The starting design is a 79-residue minibinder that lays its strands against a sulfite reductase from Alphaproteobacteria, or possibly one domain of that enzyme.

Target: MTRRYTPKVVTANRLLAGDAVWLTEDDTWSTDMAEAELIEDEAHAQMRLLHAQSRPHEVVGAYLTDAAPGHDGPRPVHFREEFRTRGPSNRFHGKQAEG

Starting design: NIGRLVMRIRGIDLILGRREAVFVEKYEISPHITRYAIAGIFNEDKKKLEPFSGLFKSLDELLKTLRKNLKFPIKKIEV

This is the structural model for those sequences.
């Protein structure tokens, strides 16, 4: 393998609300990516993903995505994942009303 | 609830500079509640499905997000 394992988080979308969520160390889903479990080990990441996928009535589309450590917790490293952290239901009501 | 593949959306991802196909699933949660999901993005150059999730209350909202927020001009929609 020419690339090192990069840290990952487990992420999904809530089925009814549709907002992006991230799996925490306490087995809860948070709308704040900074609260996500940053997983530094590939085997552990696969186990956490399987755990998330076994609970399909809460969330859909669970997957692993790259994340970097940040001062306040994990941060996105891909544009599409960064966009997901700014979704209309995750942060506030006012900014989306400007449309 | 089980999503059903209803659409593939082909285009060019302007940020990554590559051809992609976006797979769309429909979730019929109840007679009054439907959702549309991006269930994965196929990298046409590498022939590899890359995981991604996004959930929308309408197909229009999904298409608008692709074009405007994800910078994905749509070339073809296959049903």
């Amino acid at each position: 393998m020419t690339r090192r394992y990069t840290p990952k988080v487990v992420t999904a979308n809530r089925l009814l609300a549709g907002d992006a969520v991230w799996l925490t160390e306490d087995d809860t889903w948070s709308t704040d990516m900074a609260e996500a479990e940053l997983i530094e080990d590939e085997a552990h990441a696969q186990m956490r993903l399987l755990h998330a996928q076994s609970r399909p009535h809460e969330v859909v589309g669970a997957y692993l995505t790259d994340a970097a450590p940040g001062h306040d917790g994990p941060r996105p490293v891909h544009f599409r994942e960064e966009f997901r952290t700014r979704g209309p239901s995750n942060r506030f009501h006012g900014k989306q009303a400007e449309g | 609830n089980i999503g059903r593949l209803v659409m593939r959306i082909r285009g060019i991802d302007l940020i990554l500079g590559r051809r992609e196909a976006v797979f769309v699933e429909k979730y019929e949660i109840s007679p009054h509640i439907t959702r549309y999901a991006i269930a994965g993005i196929f990298n046409e150059d590498k022939k590899k499905l890359e995981p991604f999730s996004g959930l929308f209350k309408s197909l229009d909202e999904l298409l608008k997000t692709l074009r405007k927020n994800l910078k994905f001009p749509i070339k073809k929609i296959e049903v």

The binder's Y27, I29, I33 and L55 cover a hydrophobic patch around target L15, L16 and V60. Its D13 and E20 form salt bridges with target R80, its helix leans on target F83, and its S53 hydrogen-bonds to target N13 and R84. All the structures and binding effects here come from computation, and none has been measured.

The first trial is K48E + F52Y + K68E. Neither lysine has a lasting contact with the target, while F52 rests against target R80 and R84. The binder is predicted to bind better, and all three replacements stay. Y52 keeps those contacts and adds a hydrogen bond to the R80 backbone. That is a plausible source of the gain, though the glutamates could help through overall charge.

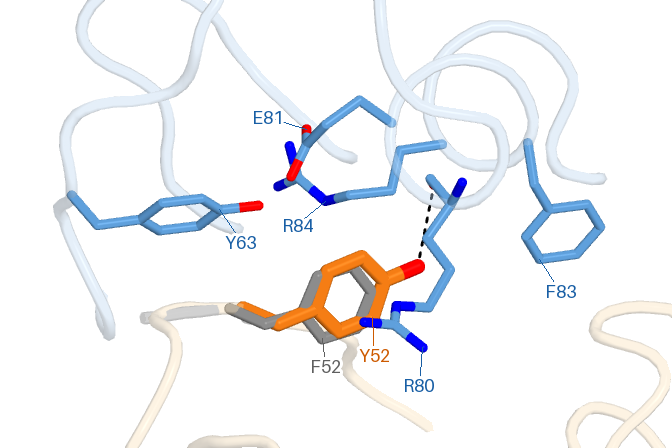
F52Y near target R80 and R84, with the old side chain gray, the new one orange and target residues blue. These views use one predicted model apiece and draw its polar contacts as dashes; the description keeps to bonds found in a majority of the models.

Next comes R35M + Y52F + L70F. R35 hydrogen-bonds to the backbone of target L16, Y52 to that of target R80, and L70 touches target R80 and F83. The variant is modelled as a far weaker binder than the best design so far. All three new side chains touch the target, but both hydrogen bonds are gone, suggesting that greasy contact is a poor substitute for them.

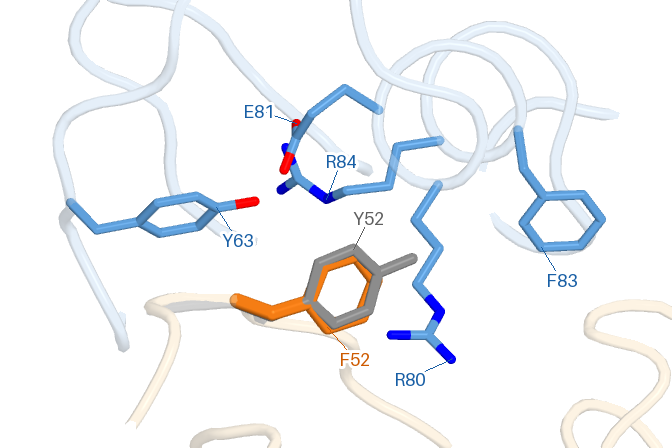
Y52F beside target R80 and R84.

G54L adds a side chain where glycine only grazes target N13. Predicted affinity improves, and L54 is carried forward. The leucine lies against target F83, probably burying a hydrophobic surface that glycine could not reach.

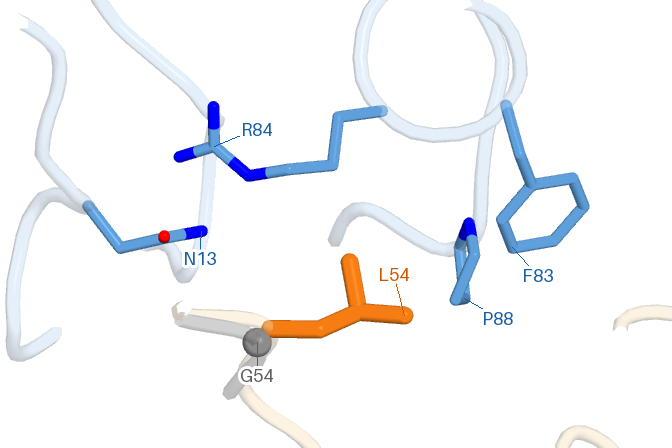
G54L with target N13, F83, R84 and P88.

Y27G removes the ring that covers target L15 and V60. Binding is expected to be much worse, and the binder can no longer be placed reliably. Glycine likely leaves that patch bare and may also loosen the binder's strand.

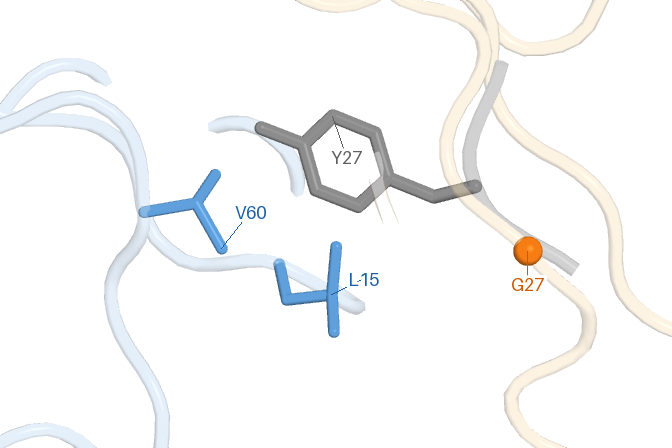
Y27G, overlaid on the earlier design's pose, with target L15 and V60.

I41V shortens a side chain that sits against target R80. The variant is computed to be about equivalent to the best design so far, so I41 stays. Valine still reaches R80, and the extra carbon seems to matter little.

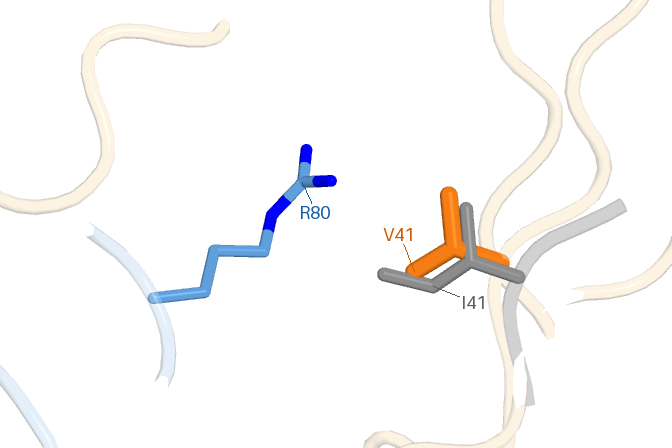
I41V next to target R80.

L54I changes the branching of the residue touching target F83. Predicted affinity holds about steady, and leucine remains. Isoleucine reaches target R84 and P88 as well as F83, and binder S53 gains a backbone hydrogen bond to target N13. A longer list of contacts does not guarantee a better design.

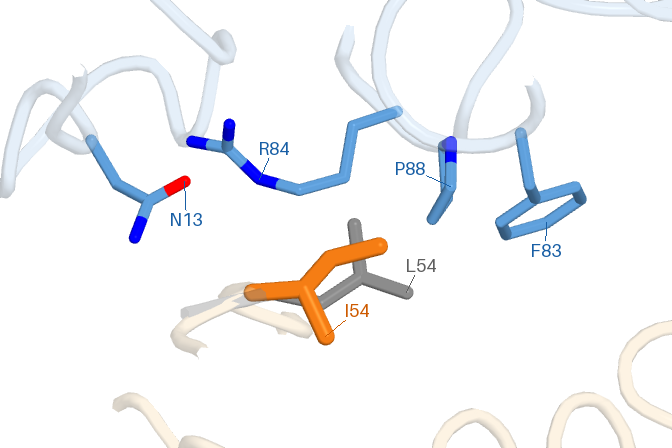
L54I among target N13, F83, R84 and P88.

The next trial is E50P + F56Q + L70R. In the best design so far, E50 forms a salt bridge with target R80, F56 has no consistent partner, and L70 touches target F83. The binder is predicted to fare far worse, with no dependable binding position. Proline removes an acid and may distort the strand, while R70 could bring positive charge near R80. Their effects cannot be separated from that of F56Q.

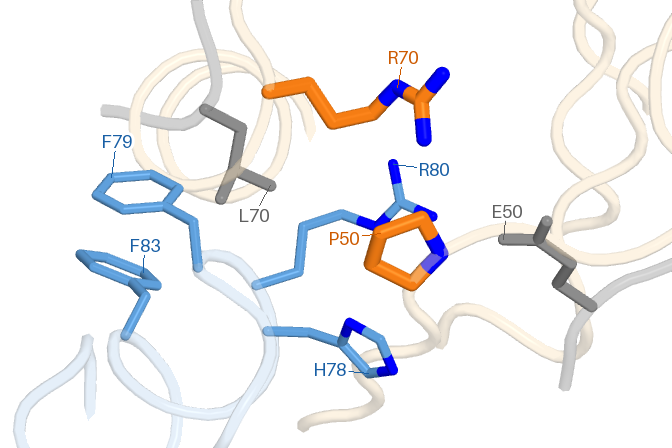
E50P and L70R, overlaid on the earlier design's pose, with target F79, R80 and F83.

R18Y replaces a binder arginine that lies close to the like charge of target R80. The variant is modelled as binding about equally well and is not kept. Tyrosine removes that charge but finds no regular partner, so the repulsion may have been mild.

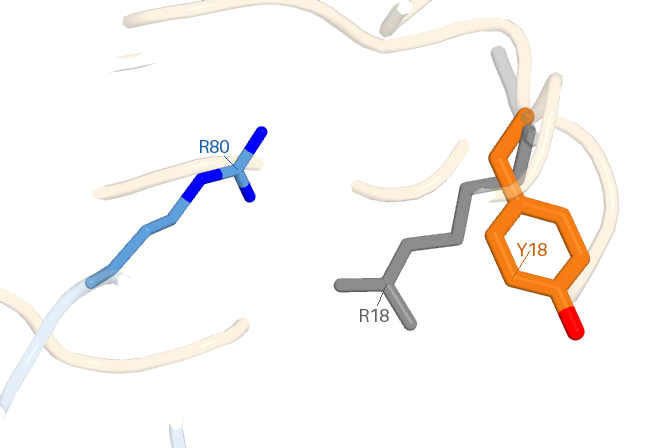
R18Y near target R80.

L16M alters a binder loop residue that just brushes target R80. Expected affinity is essentially unchanged, and leucine stays. Methionine makes no lasting contact, as fits a position at the fringe of the interface.

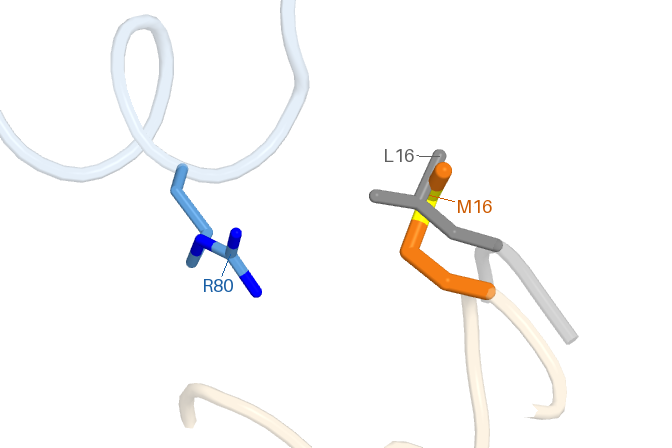
L16M near target R80.

Y27F + I41S changes the ring over target L15 and V60 along with the isoleucine against target R80. Binding is predicted to be far worse, and the complex becomes uncertain. Either the lost tyrosine hydroxyl or the small, polar serine could be responsible, so this trial does not show whether phenylalanine alone would serve.

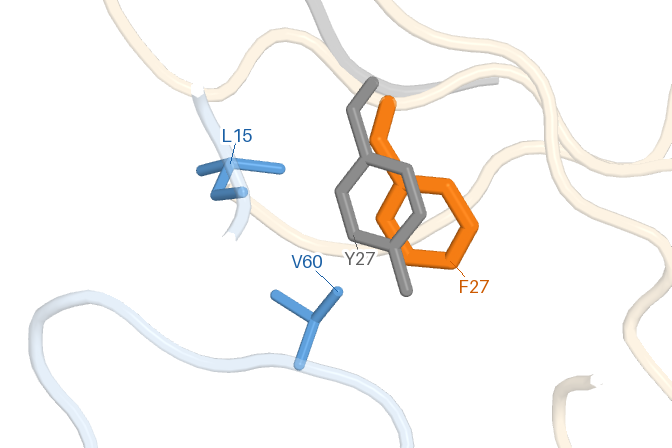
Y27F, overlaid on the earlier design's pose, with target L15 and V60.

R35K swaps the arginine that touches target L16 and hydrogen-bonds to its backbone. The variant is computed to be roughly on a par with the best design so far, which keeps R35. Lysine gives up the packing but preserves the hydrogen bond, hinting that the bond matters more.

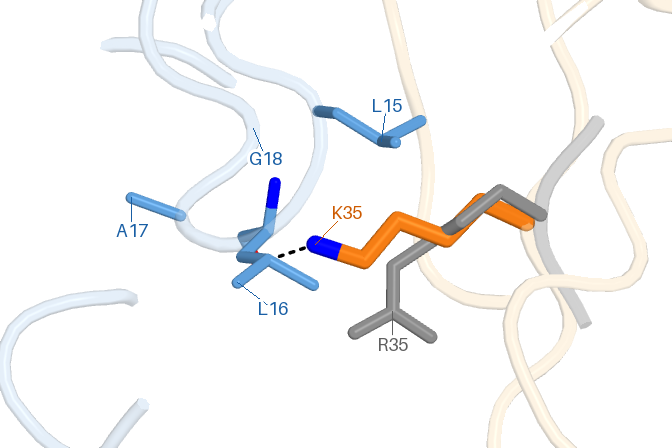
R35K beside target L15, L16, A17 and G18.

P51S + Y52V + S53F rewrites a stretch of strand. P51 touches target Y63, Y52 holds target R80, E81 and R84, and S53 nestles against target G61 and Y63 while bonding to N13 and R84. Predicted affinity falls sharply, and no clear arrangement emerges. Valine cannot make the tyrosine's side-chain hydrogen bond, and phenylalanine may be too large for the serine's place, though no replacement can be blamed alone.

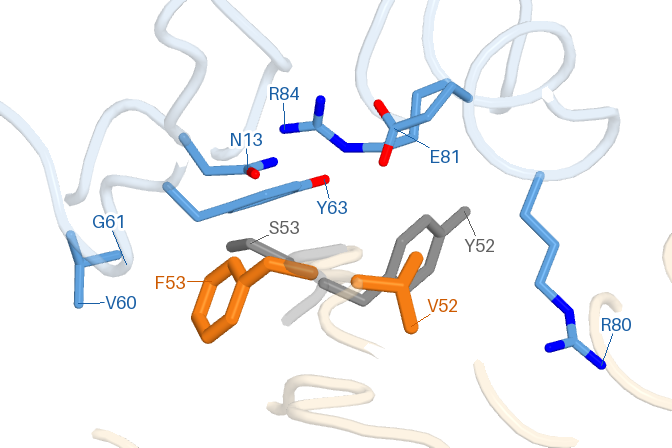
S53F and Y52V with target N13, G61, Y63, R80 and R84.

In F23L + I41Y, the old F23 has no regular contact with the target, and I41 lies against target R80. The binder is expected to bind better, and both replacements are carried forward. Y41 still meets R80, and an aromatic face often suits arginine's flat, charged tip. L23 stays clear of the target but could contribute through the binder's fold.

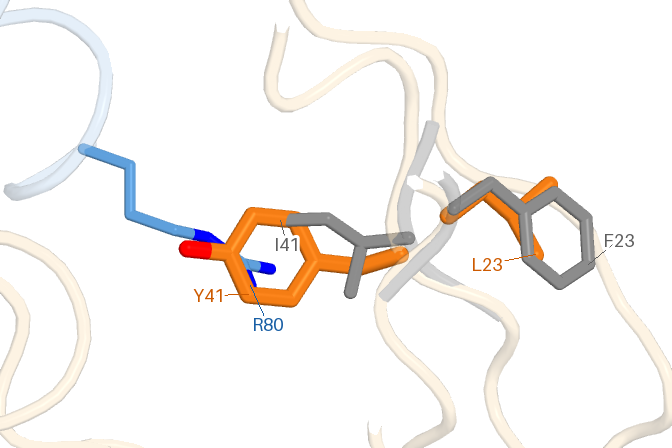
I41Y and F23L, shown with target R80.

L54R puts a charge in place of the leucine against target F83. The variant is modelled as a much poorer binder. Arginine still touches F83 and also reaches target G87, but its charge probably fits badly on a hydrophobic spot near target R84, where leucine and isoleucine both sit comfortably.

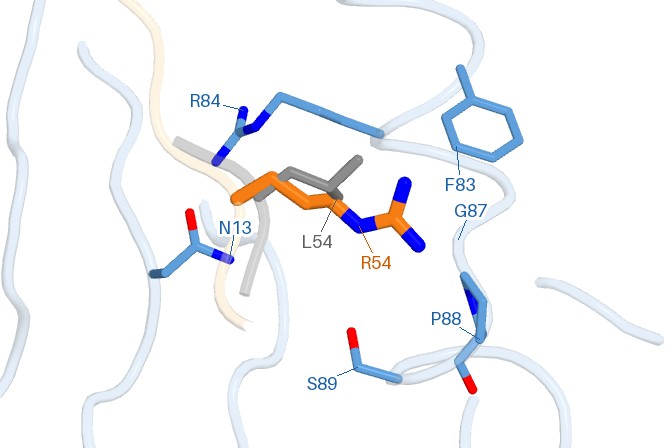
L54R among target F83, R84, G87 and P88.

E50Q neutralizes a glutamate that forms a salt bridge with target R80. Computed affinity drops steeply. Glutamine is nearly the same size yet loses its hold on the target, which points to the negative charge as the important feature.

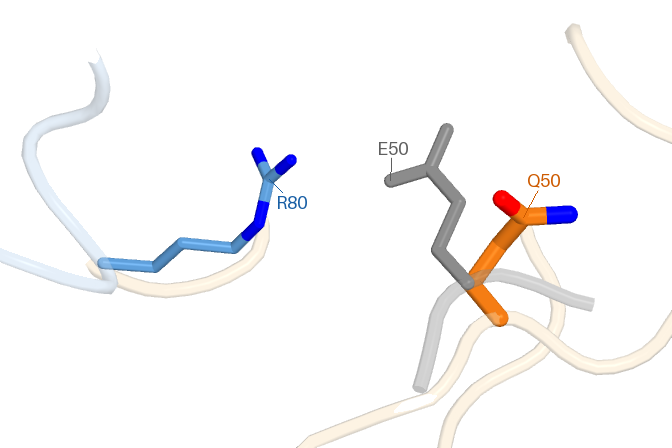
E50Q near target R80.

Y27A + R35H + L70Y changes the residues that touch target V60, bond to the backbone of target L16 and rest on target F83, respectively. Binding is predicted to be far worse. The binder shifts, and its N1 and L55 lose touch with target L15 and V60. A27 falls short of the target and H35 only skims it, while Y70 meets R80 and F83. A weakened grip on the hydrophobic patch is a likely explanation.

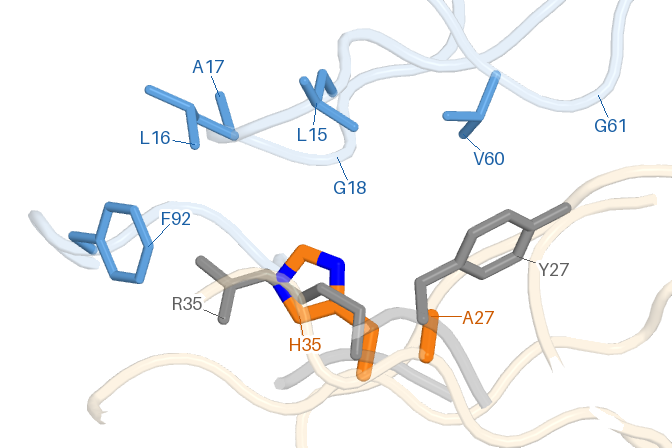
R35H and Y27A with target L15, L16, G18 and V60.

In Y41D + E50D + K57P, the old Y41 lies against target R80, E50 pairs with its charge, and K57 hydrogen-bonds to the backbone of target E98. The variant is expected to be a far weaker binder, and its placement is unresolved. D41 gives up the ring, D50 may be too short for the salt bridge, and proline cannot donate a hydrogen bond. Any of these could contribute.

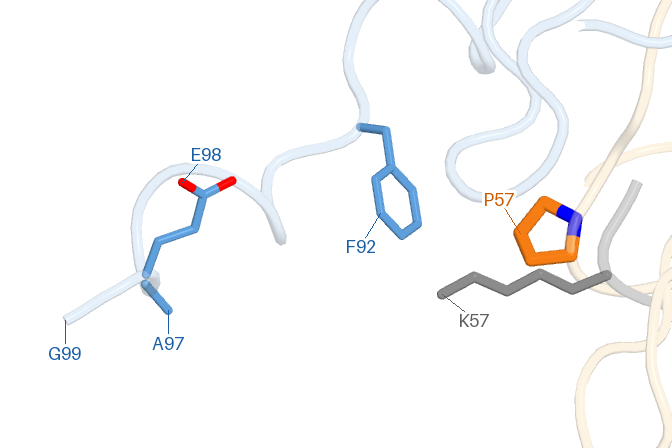
K57P beside target F92, A97, E98 and G99.

The best design overall carries F23L + I41Y + K48E + F52Y + G54L + K68E. It is predicted to bind far better than the starting design, with a confidently modelled interface.

Final design: NIGRLVMRIRGIDLILGRREAVLVEKYEISPHITRYAIAGYFNEDKKELEPYSLLFKSLDELLKTLRENLKFPIKKIEV

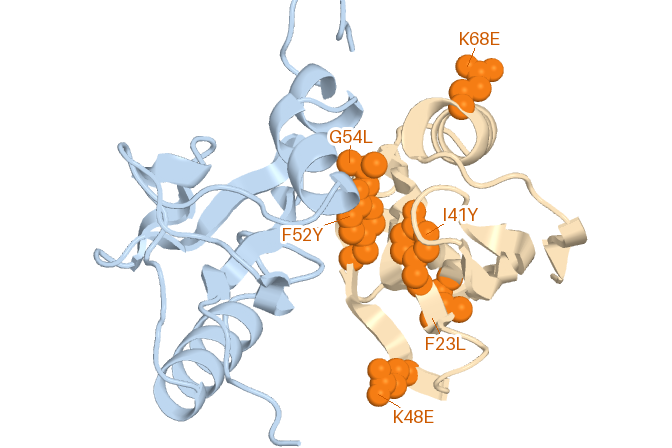
The final complex, with the target pale blue, the binder pale orange and side chains that differ from the start as orange spheres.

The predictions favor surrounding target R80 with acids and rings. Binder E50 has the clearest support, alongside the untested salt bridges from D13 and E20. Tyrosines at 41 and 52 also feature, though each arrived with other replacements. Target F83 favors a hydrophobic side chain at binder position 54, either leucine or isoleucine. The patch around target L15, L16 and V60 favors keeping binder Y27, with arginine or lysine at 35 to bond to the L16 backbone.

The predictions argue against neutralizing binder E50, putting arginine at 54 or stripping the side chain from 27. More tentatively, they discourage small polar residues at 41 and rewriting the P51, Y52 and S53 stretch. Binder positions 16 and 18 appear more forgiving.